Designing a minibinder against a Brevibacillus BC1872 family protein

The binder covers a largely nonpolar surface of the Brevibacillus BC1872 family protein, where a helix runs into a loop with exposed backbone. The binder has 78 residues and presents two helices to this surface.

Target sequence: MTEQQIIKTLATKVMGWRIDTPYWSKKTVWVKSSTQYDWIENWNPLENIADAWMIVEKFKNGDPILRAKFAVFLPVLIYEIEPKAICEAAMKVVEM

Starting binder: MDEEEKFVKELKEKAEKYAKAIDVYMERLKELKKNHPDSPDVDYVEGALKYNKDSMDFLMAVAEAMEKKRKEKEKKKQ

All structures and effects on binding described here come from computation, not experiment. Every substitution is in the binder, and each trial modifies the running best, initially the starting design.

1. Binder Y18, in the first helix, touches target V76, while F58, in the second, rests on target P64, R67 and A68. Is the Y18F, F58G variant a stronger or weaker binder? Prediction: Much weaker. F18 still meets V76, but G58 makes no lasting contact, and binder F7 loses A68. Removing the ring at 58 plausibly leaves a gap, though neither substitution is tested alone.

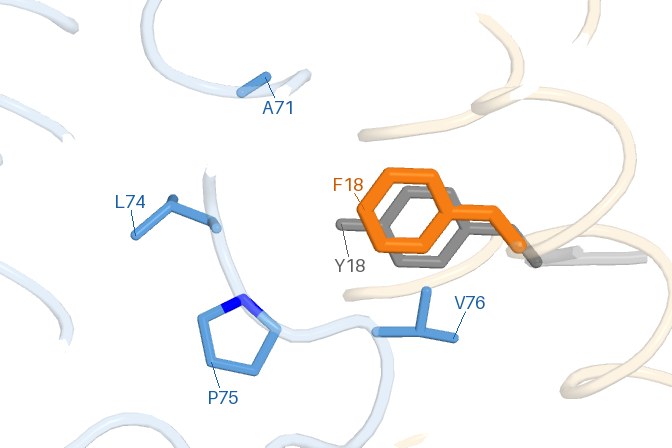
Y18F beside target P75 and V76, with the old side chain gray, the new one orange and target residues blue, as in all close-ups. In every panel, a dashed line is a polar contact in that particular model; the description keeps to bonds found in a majority of the models.

2. Binder K75, late in the second helix, has no lasting target contact. Would K75A tighten or loosen the grip? Prediction: Neither, likely. Alanine also stays clear of the target.

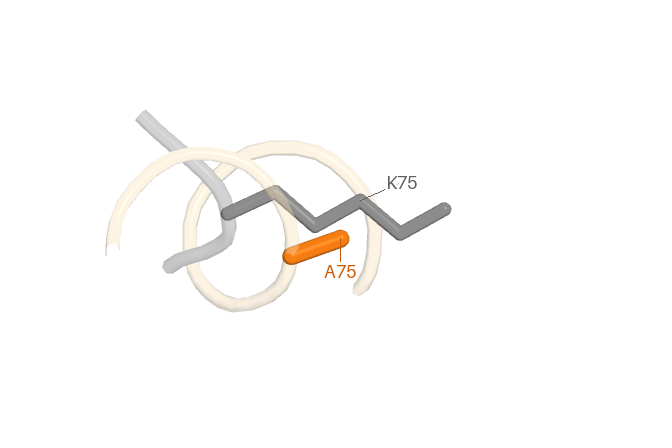
K75A, with no target residue close enough to draw.

3. Binder F58 covers target P64, R67 and A68, and V62 also meets A68. Would F58Q with V62I improve on the running best? Prediction: No, a large setback. No reliable binding arrangement emerges. Polar glutamine may cover this patch poorly, or isoleucine may crowd it.

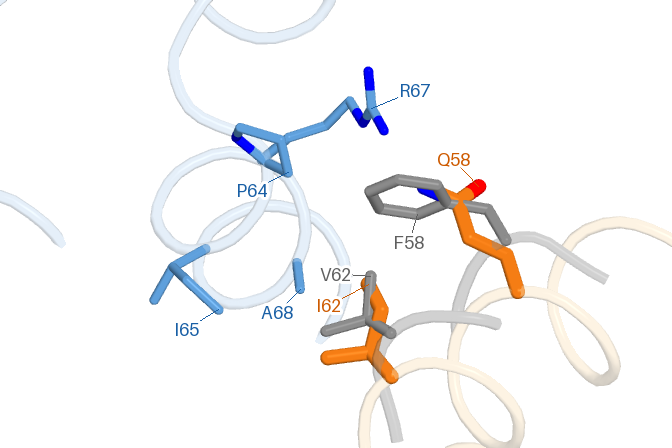
F58Q and V62I near target P64, I65, R67 and A68.

4. Binder Y51 hydrogen-bonds to the backbone of target P75 and lies against I78 and I81; N52 grazes V76. With Y51W and N52H, would the binder hold more firmly? Prediction: No, about as firmly. W51 loses the hydrogen bond but adds target W53, V56 and L74, while H52 bonds to V76's backbone. Gains and losses may cancel.

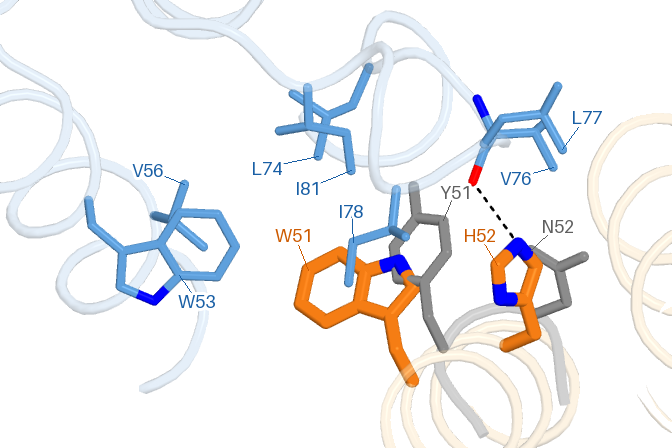
Y51W and N52H near target W53, V76, I78 and I81.

5. Binder Y18 meets target V76, and Y51 meets P75, I78 and I81. Would Y18W with Y51I make binding worse or better? Prediction: Much worse. The complex cannot be modelled with confidence. Isoleucine may lack the reach needed at 51, although tryptophan at 18 could also contribute.

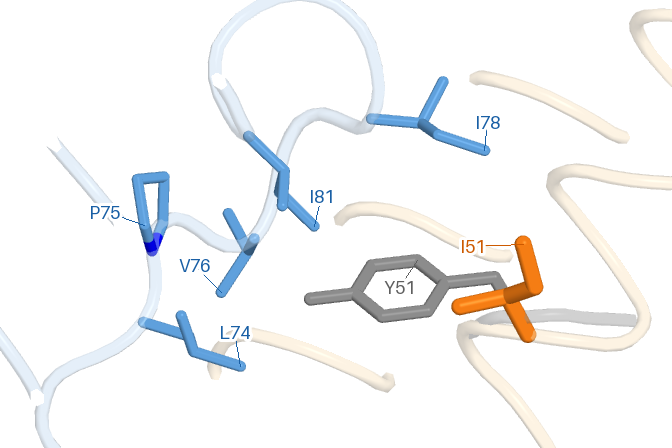
Y51I near target P75, I78 and I81.

6. In the binder's first helix, L11 touches target A68, while K6 and E10 make no lasting contact. How do K6I, E10Q and L11F affect recognition? Prediction: Recognition improves. F11 spans target A68, K69 and V72, Q10 brushes V72, and I6 stays clear; binder F7 loses A68. The ring's broader coverage is a plausible cause, but is not isolated. All three are carried forward.

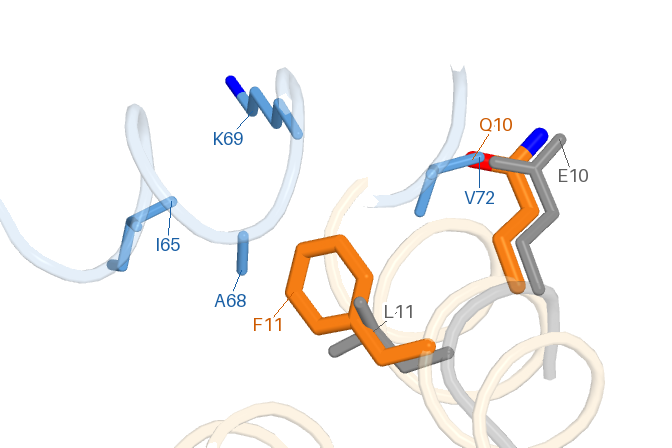
L11F and E10Q near target A68, K69 and V72.

7. Binder F11 covers target A68, K69 and V72, N52 grazes V76, and L59 touches A68 and A71. Is the F11A, N52E, L59R variant stronger or weaker? Prediction: Much weaker. The binder finds no dependable placement. Removing a ring and putting a charge against two alanines could each disrupt packing, and N52E may contribute.

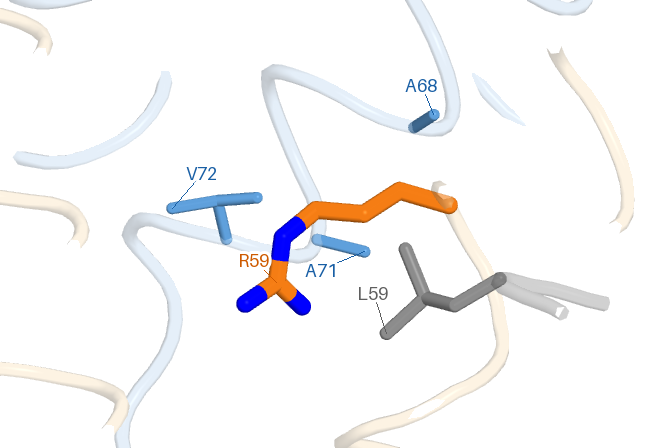
L59R near target A68, A71 and V72.

8. Binder Y51 still contacts target P75, I78 and I81. Would Y51W alone tighten or loosen the grip? Prediction: Neither, likely. Tryptophan keeps both isoleucines and reaches target W53, perhaps just offsetting the lost hydrogen bond to P75.

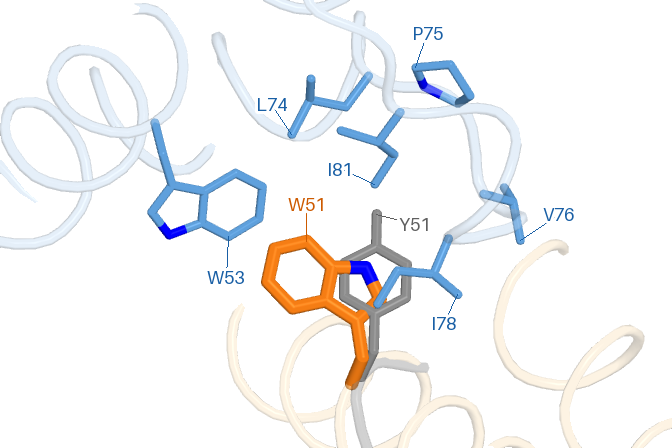
Y51W near target W53, P75, I78 and I81.

9. Binder Y18 rests on target V76. Would Y18N improve on the running best? Prediction: No, a large setback. The model gives no trustworthy complex. Asparagine tends to destabilize helices, which may matter, but there are no contacts to explain the result.

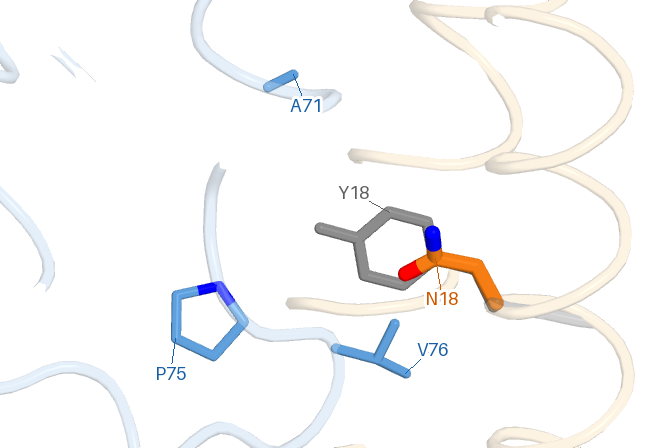
Y18N near target A71, P75 and V76.

10. Binder K12, in the first helix, has no lasting target contact. With K12R, would the binder hold more firmly? Prediction: No, about as firmly. Arginine keeps the charge and likewise stays off the interface.

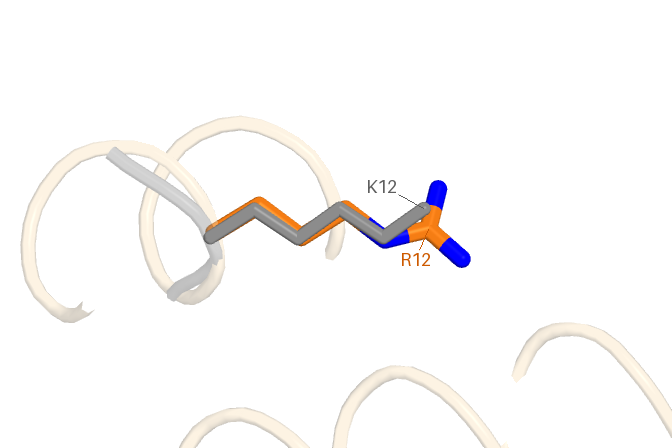
K12R, with no target residue close enough to draw.

11. Along the binder's second helix, Y44 touches target I78, N52 grazes V76, and M66 meets I65. Would Y44W, N52H and M66A make binding worse or better? Prediction: Much worse. W44 keeps I78, and H52 touches it while bonding to V76's backbone. However, A66 no longer reaches I65, and binder Y51 loses its bond to P75. Either loss could matter.

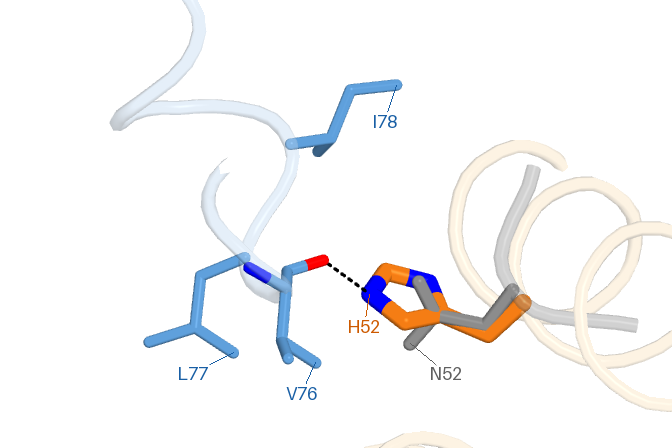
N52H near target V76, L77 and I78.

12. Binder Y51 contacts target P75, I78 and I81, while S55 makes no lasting contact. How do Y51W and S55Q affect recognition? Prediction: Recognition improves. W51 nestles among target W53, V56, I78 and I81, and Q55 lightly touches R67, A71 and L74. Since Y51W alone is neutral, glutamine appears to matter, alone or together with tryptophan, perhaps by filling space that serine leaves empty. Both are carried forward.

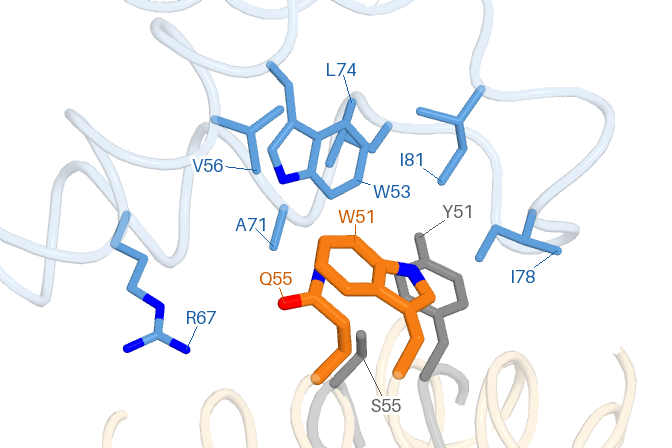
Y51W and S55Q near target W53, R67, A71, L74 and I81.

13. Binder F7 now lies against target K69 and M96, and Y18 against V76. Is the F7E, Y18K variant stronger or weaker? Prediction: Weaker. E7 forms a salt bridge with K69 but loses M96, and K18 only skims P75 and V76. An exposed charge pair may not repay lost packing, though the two substitutions cannot be separated.

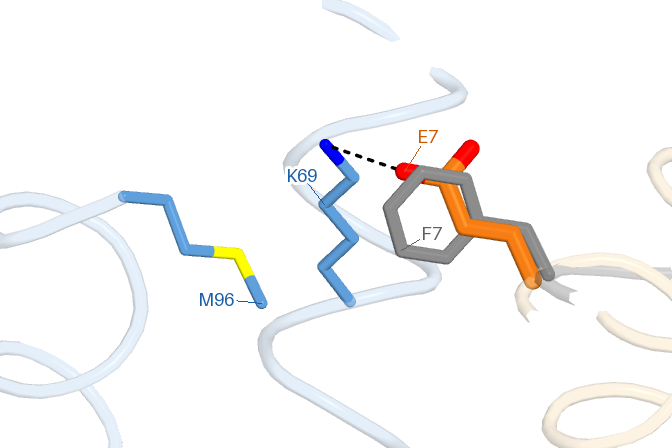
F7E near target K69 and M96.

14. Binder F11 covers target A68, K69 and V72. Would F11W tighten or loosen the grip? Prediction: Neither, likely. Tryptophan keeps A68 and trades K69 and V72 for I65, apparently an even exchange.

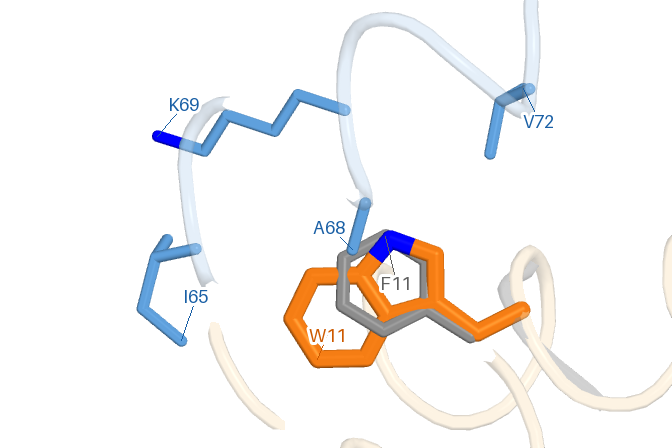
F11W near target I65, A68, K69 and V72.

15. Binder Y18 meets target V76; W51 meets W53, V56, I78 and I81; and F58 meets P64, R67 and A68. Would Y18I, W51L and F58W improve on the running best? Prediction: No, a large setback. No convincing complex forms in the model. All three remain nonpolar, so shape may be the problem, but no single substitution can be blamed.

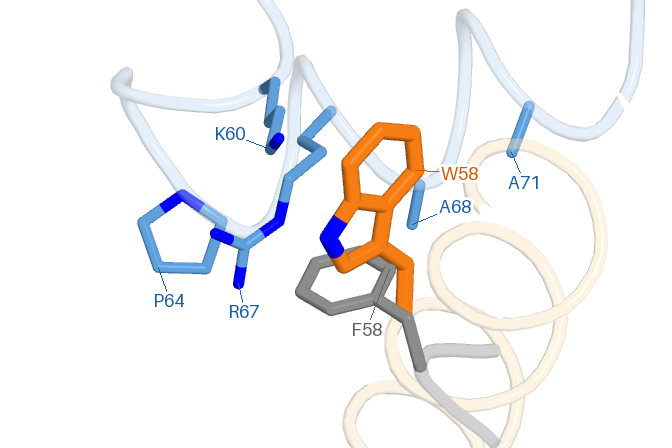
F58W near target P64, R67 and A68.

16. Binder Y18 still rests on target V76. With Y18E, would the binder hold more firmly? Prediction: Yes, more firmly. Glutamate hardly touches V76, but its surroundings shift. Binder K14 switches a backbone hydrogen bond from target V72 to A71, N52 bonds to V76's backbone, and V62 reaches P64. Glutamate suits helices and might position K14, one turn away, so the benefit seems indirect. Y18E is carried forward.

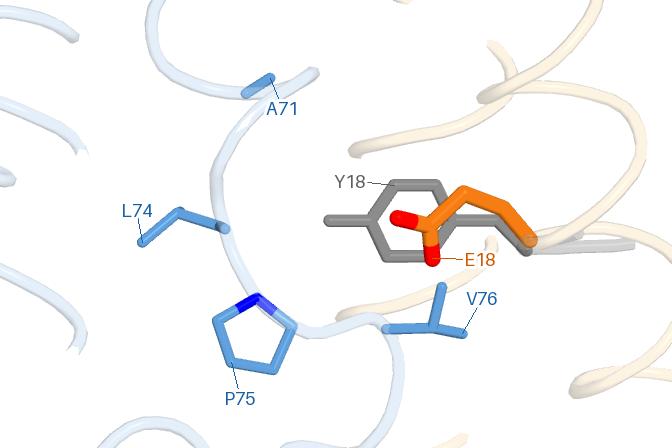
Y18E near target A71, L74, P75 and V76.

17. Binder D2, in a loop, has no lasting target contact; E18 grazes target V76, and N52 bonds to its backbone. Would D2T, E18N and N52H make binding worse or better? Prediction: Worse. T2 stays clear, N18 grazes V76, and H52 touches V76 and L77 without the hydrogen bond. Binder K14 returns from A71 to V72, while Y25 and Y44 lose their contacts. The previous rearrangement may be partly undone.

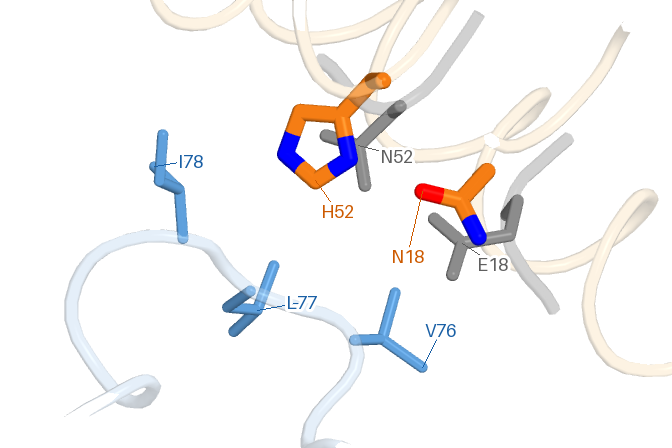
N52H and E18N near target V76, L77 and I78.

18. Binder E18 grazes target V76, and Y25, also in the first helix, lies against L77. How do E18N and Y25F affect recognition? Prediction: Recognition suffers. Both contacts persist, but binder K14 again switches its bond to V72, and V62 loses P64. E18N is common to this trial and the last, which makes it the suspect without isolating it.

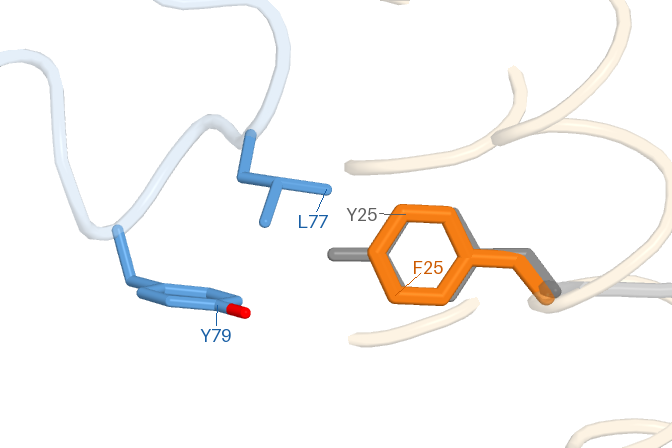
Y25F near target L77 and Y79.

19. Binder N52 bonds to the backbone of target V76. Is the N52H variant stronger or weaker? Prediction: Neither, about on par. Histidine replaces the bond with packing against V76 and I78. Binder Q10 and W51 gain contacts while Y25 and Y44 lose theirs, apparently balancing out.

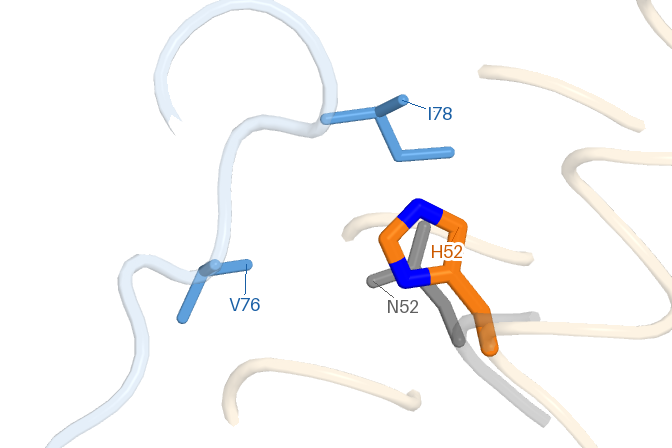
N52H near target V76 and I78.

The overall best is the design from trial 16, carrying K6I, E10Q, L11F, Y18E, Y51W and S55Q. It is predicted to bind far better than the start, with a confidently modelled interface.

Final binder: MDEEEIFVKQFKEKAEKEAKAIDVYMERLKELKKNHPDSPDVDYVEGALKWNKDQMDFLMAVAEAMEKKRKEKEKKKQ

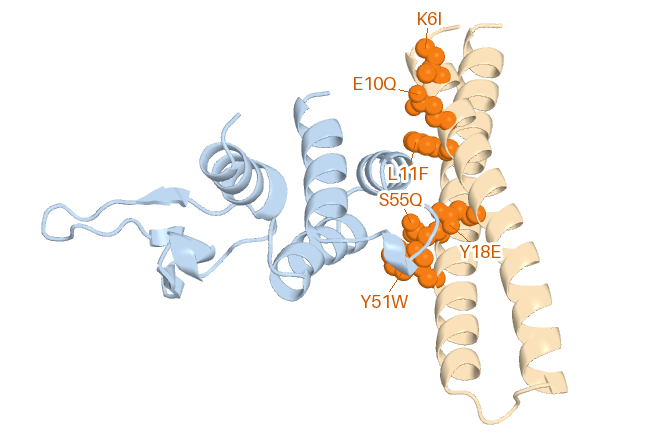
The final complex, with the target pale blue, the binder pale orange and side chains that differ from the start as orange spheres.

The predictions favor broad nonpolar coverage of the target helix from P64 to V72. Binder position 11 suits phenylalanine or tryptophan, with F58, L59, V62 and M66 alongside and F7 against target K69 and M96. Near target I78 and I81, they favor a large aromatic at binder position 51, best as tryptophan paired with Q55, while binder Y25 and Y44 cover target L77 and I78.

Polar side chains serve the exposed backbone: binder K14 bonds to target A71 and L74, and binder N52 to V76, although histidine does about as well at 52. At binder position 18, glutamate is favored despite its slight contact.

The predictions argue against asparagine at 18. Less certainly, because the substitutions come in combinations, they disfavor shrinking 11, 51 or 66, replacing F58, and putting charges at 7 or 59. Extra contacts alone do not guarantee better predicted binding.